# Fitting a nanobody to a charged helical face of chorismate mutase

The site on this Chloroflexota chorismate mutase posed a mixed chemical problem. Two phenylalanines offered nonpolar surface, but they lay among glutamates, lysines and asparagines, beside a polar loop. A binder had to cover the rings while accommodating their water-loving neighbors. Nothing was tested at the bench: all structures and effects on binding are model predictions.

Target sequence: MLSKLLSLFQTTNIVSVRGATTTNSDTKKEIEIKTNKLLEEIFSSNNIRKEDILFIVFSSTEDLKSYYPATVARKNFGLINESLFSTTEPKIKNNLKLCIRILIIFKSKIPQKDLKFIYLENTKNLRIK

Starting nanobody: QVQLVESGGGSVQAGGSLRLSCAASGSIFWVKEWGWYRQAPGKQRELVAAIDIAYKTNYADFVKGRFTISRDNAKNTVYLQMNSLKPEDTAVYYCKAAVRGAGSSGEYYDYWGQGTQVTVSS

Predicted structure:
């Protein structure tokens, strides 16, 4: 009972954060550059520690075929042992082209309501919705 | 802790080429930015080139066109390809890295290598 009361001052929760970006073309280089920038911004803006990451979901529009954003995370951020999953965006009329979305589930002392969702390039309108 | 180790220095005749490398080891989440600096005897250390995680580069005016900075994020390594070397390029070359540690929640720390000598003869 006492140790549980003391832990209330340092509560760690499971939280999630989202982000998105677009590329200028379907190339390995563009996917790597834009994924690096998006991951760096999400990790920095939310004070995410590598060891607190539970898993990451990447989704891409079907017009991005040249590289996996998840491979960028493994190679460039050393996310070797973390669970990384890749999927395809739904095909919606008039949706953004060349789009990468990221969902990160992690442990944090930051409350869910205070997390900073990151929308870069042509995805800025997604933040509103 | 993070350590930076430079390699690839040495002596070369004017007009020659050298490729410098600098590898970071230790508890690294990512390297935000790499830099190459140089210091000739009796002079202040000066920036040569810098590159961020998205491969955006910045070069000092005196080396544009002759030197190319690049990085391999998977290896935590930065390179400096030095072409058309001149005697005035003779200096100790240092790498610098702004690093986010694997256990860090927000802090970047600057690390320096111990330097590698580049000597360009007439």
């Amino acid at each position: 009972m006492l140790s549980k009361l003391l832990s209330l001052f340092q509560t760690t929760n499971i939280v999630s954060v989202r982000g998105a970006t677009t590329t200028n073309s379907d190339t390995k280089k563009e996917i790597e550059i834009k994924t690096n920038k998006l991951l760096e911004e999400i990790f920095s803006s939310n004070n995410i520690r590598k060891e607190d990451i539970l898993f990451i979901v990447f989704s891409s529009t079907e017009d991005l075929k040249s590289y996996y954003p998840a491979t960028v995370a493994r190679k460039n951020f050393g996310l070797i042992n973390e669970s990384l999953f890749s999927t395809t965006e739904p095909k919606i009329k008039n949706n953004l082209k060349l789009c990468i979305r990221i969902l990160i589930i992690f442990k944090s002392k930051i409350p869910q309501k205070d997390l900073k969702f990151i929308y870069l390039e042509n995805t800025k309108n997604l933040r509103i919705k | 802790q993070v350590q930076l180790v430079e390699s690839g220095g040495g002596s070369v005749q004017a007009g020659g080429s050298l490729r410098l490398s600098c590898a970071a080891s230790g508890s690294i989440f990512w390297v935000k930015e790499w830099g190459w600096y140089r210091q000739a005897p009796g002079k202040q250390r000066e920036l040569v080139a810098a590159i961020d995680i998205a491969y955006k580069t910045n070069y000092a005016d005196f080396v544009k066109g002759r030197f190319t900075i690049s990085r391999d994020n998977a290896k935590n390594t930065v390179y400096l390809q030095m072409n058309s070397l001149k005697p005035e390029d003779t200096a100790v070359y240092y790498c610098k890295a702004a690093v986010r540690g694997a256990g860090s929640s927000g802090e970047y720390y600057d690390y320096w290598g111990q330097g590698t000598q580049v000597t360009v003869s007439s």

Numbering is sequential along each chain, with no antibody scheme. Initially, the nanobody's F29 and W30 (CDR1) covered target F43 and F77, while I53 and Y55 (CDR2) lay against the helix bearing target E32, I33 and N36. CDR3 reached target S44 and the loop from N47 to K50. Each mutant was compared with the parent, the best design up to that point.

## 1. F29Y, A54S, R100E, G106I

These replacements were predicted to destabilize the complex greatly, and the mutant could not be placed reliably. In the parent, F29 lay against target F43, K50 and F77, and R100 hydrogen-bonded to the target's I48 backbone. Burying a tyrosine hydroxyl or reversing the arginine's charge may have been costly, but neither was isolated.

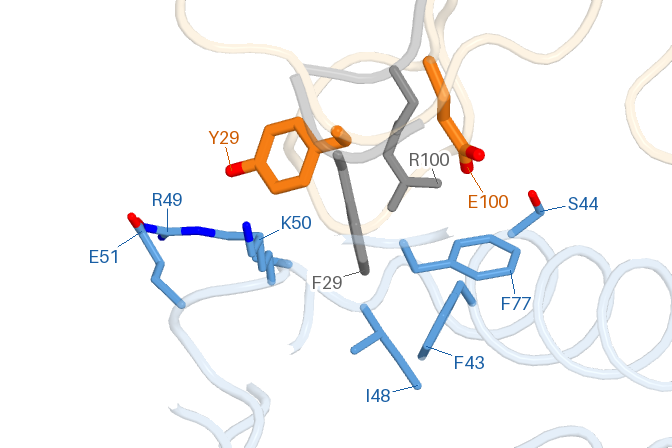
F29Y and R100E, laid onto the parent's pose near target F43, I48 and F77, with old side chains gray, new ones orange and target residues blue. Here and below, any dashes link polar atoms that lie close in one sampled model; a bond that most other predictions lack is treated as absent in the text.

## 2. I28P, I53V, R100Y, S105T

Predicted binding was sharply reduced, with no dependable pose. The binder's I53 had covered target N36 and F77, and S105 had rested against target R49. Valine offers less nonpolar surface and proline restricts the CDR1 backbone, though the cause remained unresolved.

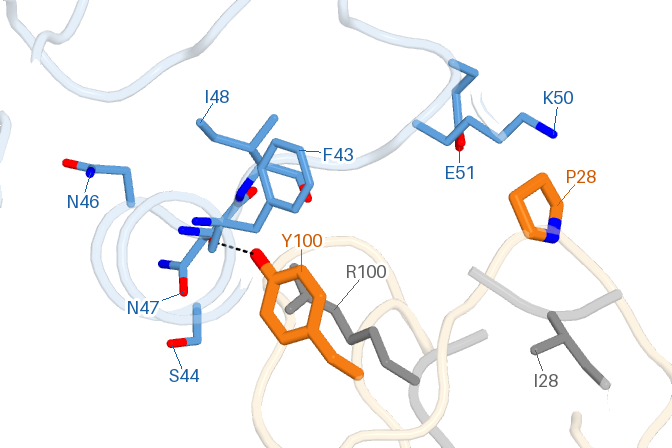
R100Y and I28P near target F43, I48 and K50.

## 3. I28L, R100F, G103D, S104D

The calculation disfavored this mutant. F100 exchanged the arginine's hydrogen bond for contact with target E40, L28 met target E51, and D104 made a backbone hydrogen bond to target N47. The pose shifted, pulling F29 off target F43, K50 and F77. That loss plausibly outweighed the gains, which included a hydrogen bond from W30 to the target's F77 backbone.

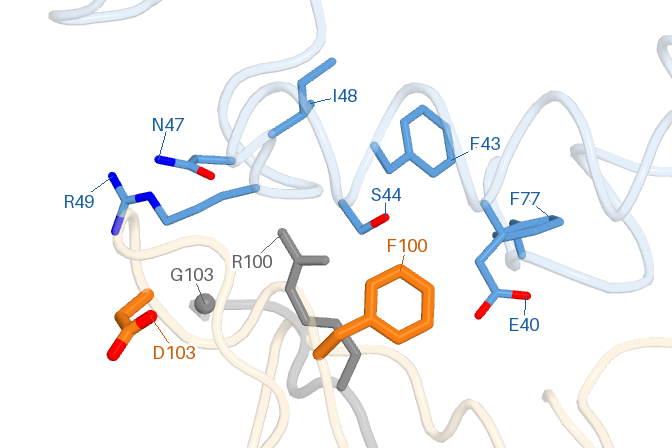
R100F and G103D with target E40, I48 and R49.

## 4. Y55T, R100P, S105I, Y108W

This combination was predicted to bind worse. Y55 had hydrogen-bonded to target E32 and covered I33, whereas the shorter threonine held no lasting contact. The CDR3 hydrogen bonds to target I48 and S44 also disappeared. As the binder shifted, F29 left target F77 and W30 left target F43, so the damage may have spread beyond the replaced residues.

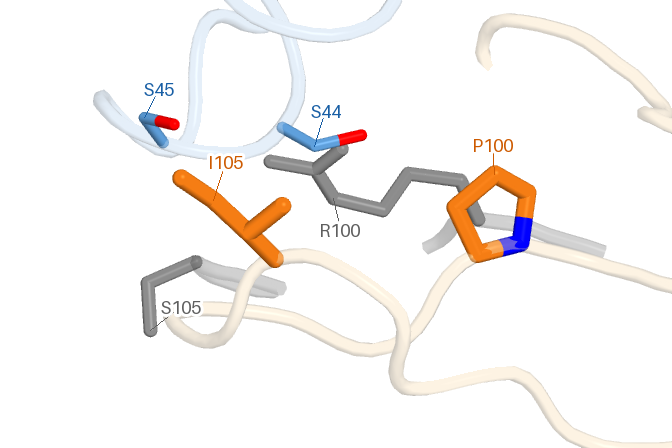
S105I and R100P near target S44 and S45, with the old binder laid onto the new pose.

## 5. G103S, S104G

Swapping these CDR3 neighbors left predicted binding essentially unchanged. Both positions only grazed the target loop and E51, before and after. S105 lost its contact with target R49 at no evident cost, and the parent was kept.

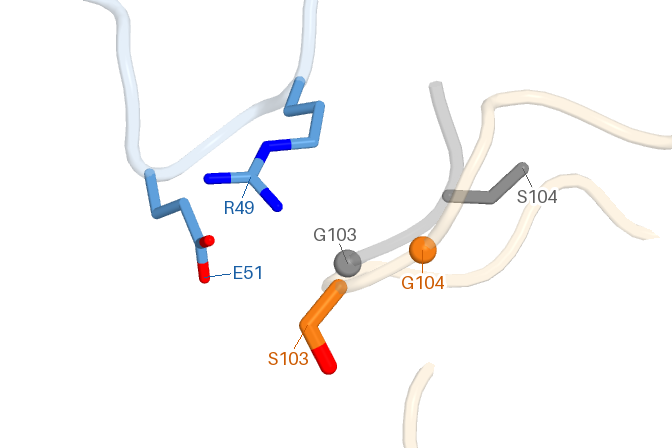
G103S and S104G beside target R49 and E51.

## 6. I28F, K32Y

The pair was computed to be strongly unfavorable, and no trustworthy pose emerged. I28 had only brushed target K50, and K32 target E40. Such light contacts did not explain the result; losing a positive charge near the glutamate or crowding CDR1 with rings were both possibilities.

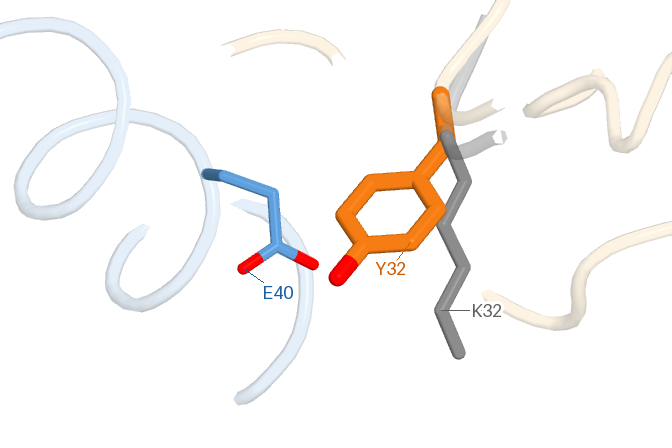
K32Y beside target E40.

## 7. G103D, Y108W

The calculation rated this mutant about level with the parent, which was retained. D103 stayed marginal to target R49 and E51. W108, lacking the tyrosine hydroxyl, lost the hydrogen bond to target S44, suggesting that this bond was dispensable.

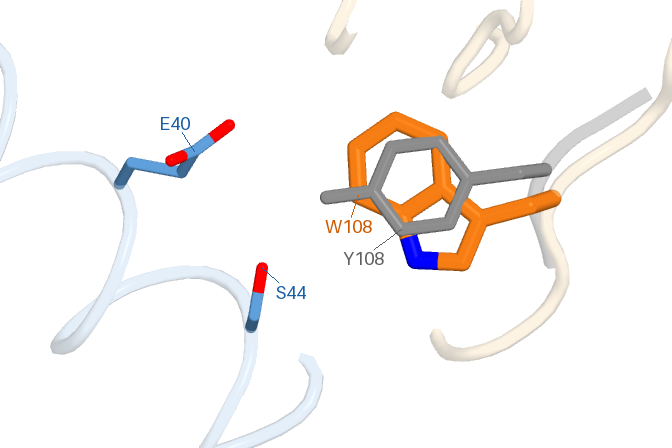
Y108W with target E40 and S44.

## 8. I28Y, G103S, S104K, G106D

A large drop in binding was predicted. The nanobody adopted a different pose, with Y28 against target R49 and all the replaced CDR3 residues out of steady contact. As with I28F, an aromatic ring at position 28 accompanied a severe decline, but neither was tested alone.

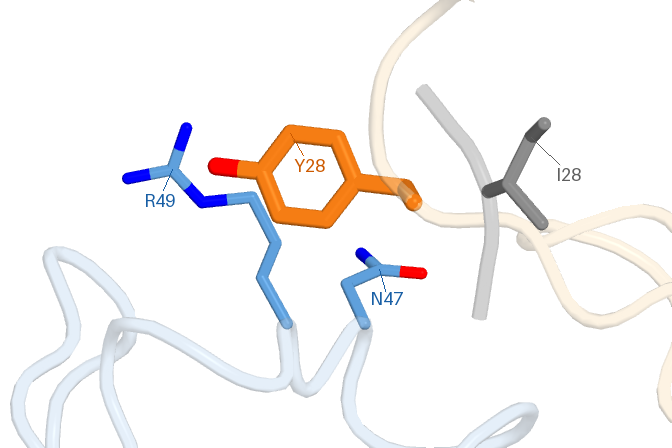
I28Y near target N47 and R49, with the old binder laid onto the new pose.

## 9. R100V, Y108R

Predicted binding was about the same, so the parent stayed. The hydrogen bonds to target I48 and S44 vanished, and a shift separated Y55 from target E32. F29 moved from target F77 onto the target's own I53 and L79, where new nonpolar contact may have compensated. R100 was therefore not indispensable in the model.

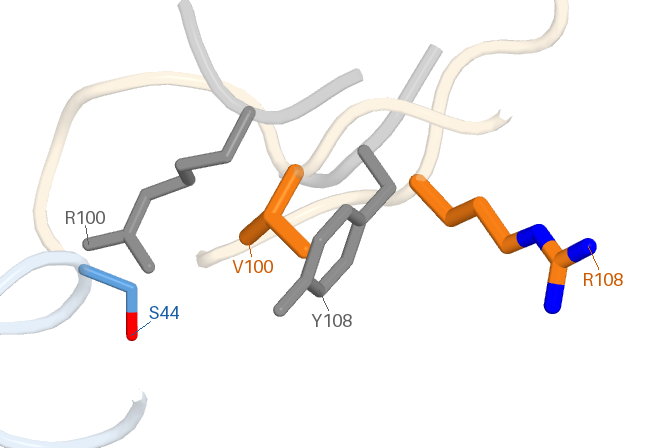
R100V and Y108R near target S44, with the old binder laid onto the new pose.

## 10. A54S, G106A

These small replacements were predicted to stabilize the complex, and the mutant became the parent. In CDR2, A54 had skimmed target I33; serine also approached N36 and K37, bringing a hydroxyl to a partly polar surface. A106 stayed lightly against target N47 and may have stiffened CDR3. Their contributions could not be separated, and the gain came despite R100 and Y108 losing their hydrogen bonds.

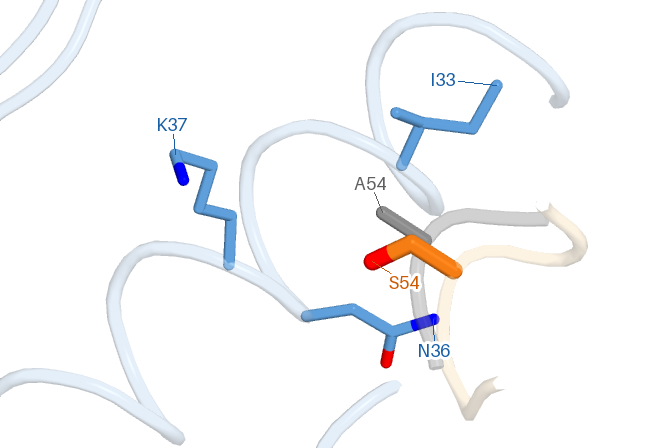
A54S with target I33, N36 and K37.

## 11. W30F, S104G

This pair was computed to be roughly neutral and was not carried forward. The smaller F30 kept tryptophan's partners, target E40, F43 and F77, so the indole seemed unnecessary. G104 made backbone hydrogen bonds to target R49 and E51, and the binder's K32 and I53 closed on target E40, without net benefit.

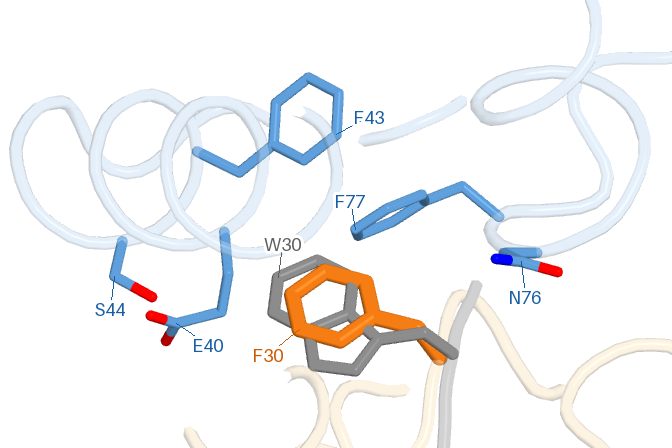
W30F with target E40, F43 and F77.

## 12. F29H, I53V, S54T, S104D

The mutant was heavily disfavored by the calculation, and its placement was uncertain. Histidine brought a polar ring to the position facing target F43 and F77, while valine shortened another residue covering F77. Both might have weakened the nonpolar center, although the accompanying replacements prevented firm attribution.

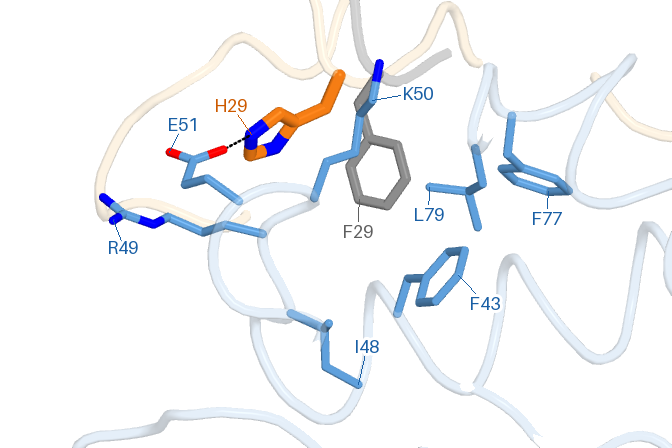
F29H near target F43, F77 and L79.

## 13. W30F, G103S

Predicted binding was reduced. F30 again preserved the aromatic contacts, S103 hydrogen-bonded to target E51, and R100 and Y108 regained their bonds to target I48 and S44. The contacts did not explain the decline.

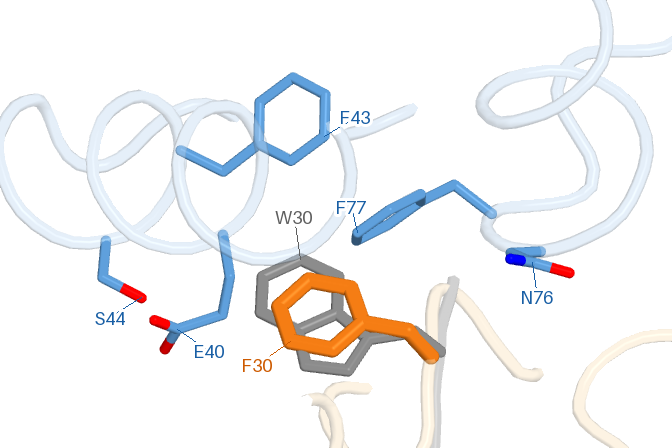
W30F among target E40, F43, S44 and F77.

## 14. I53Y, S54H, G103T, Y108K

This mutant was predicted to bind far worse, and no reliable pose was found. The binder's I53 had made a backbone hydrogen bond to target N36 and covered F77, with S54 near the same helix as N36. Two bulky rings may not have fitted there, though the CDR3 replacements could have contributed.

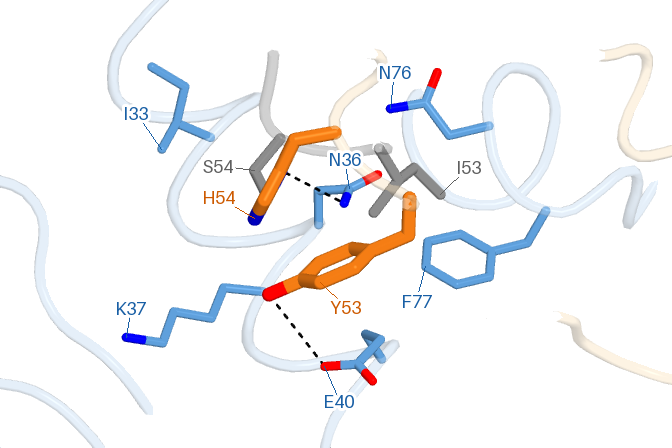
I53Y and S54H near target I33, N36, K37 and F77.

## 15. W30F, G103S, S104G, S105P

Predicted binding was improved, and all four replacements were kept. F30 retained its partners, S103 and G104 touched the target only lightly, and P105 gave up serine's contacts with target N47 and R49. Elsewhere, binder I53 gained contact with target E40, Y55 with target I33, and R100 bonded again to the target's I48 backbone. Glycine followed by proline may have shaped a better CDR3 turn, but proline was never tested alone.

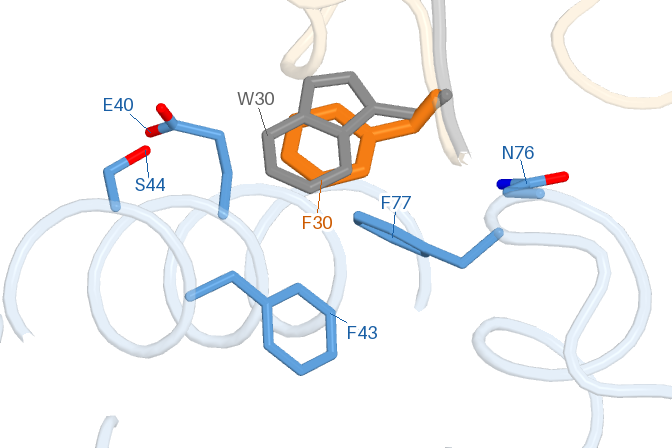
W30F against target E40, F43 and F77.

## The final design and what the target wants

Mutant 15 was the best overall, predicted to bind far better than the start through a confidently modelled interface. It carried W30F, A54S, G103S, S104G, S105P and G106A.

Final nanobody: QVQLVESGGGSVQAGGSLRLSCAASGSIFFVKEWGWYRQAPGKQRELVAAIDISYKTNYADFVKGRFTISRDNAKNTVYLQMNSLKPEDTAVYYCKAAVRGASGPAEYYDYWGQGTQVTVSS

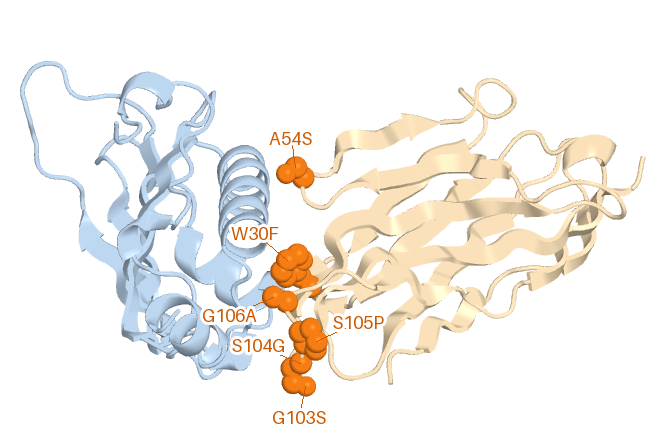
The final complex, with the target pale blue, the binder pale orange and side chains that differ from the start as orange spheres.

The predictions favored a nonpolar center over target F43 and F77: phenylalanine at binder position 29, phenylalanine or tryptophan at 30, and isoleucine at 53. Polar partners surrounded it in the final model. K32 formed a salt bridge with target E40, the small S54 hydrogen-bonded to the backbone of target I33 and K37, and Y55 reached target E32. Framework N73 and A74 rested against target N76 and K75.

CDR3 was more forgiving. R100 and Y108 supplied hydrogen bonds but could be replaced together at little predicted cost, and the favored tip had compact residues at 103 to 106. Extra hydrogen bonds there did not reliably help.

The predictions argued against polar rings at 29, shorter or bulkier side chains at 53, and replacing I28 or K32. Each warning came from mutants with several replacements, so it remains an inference.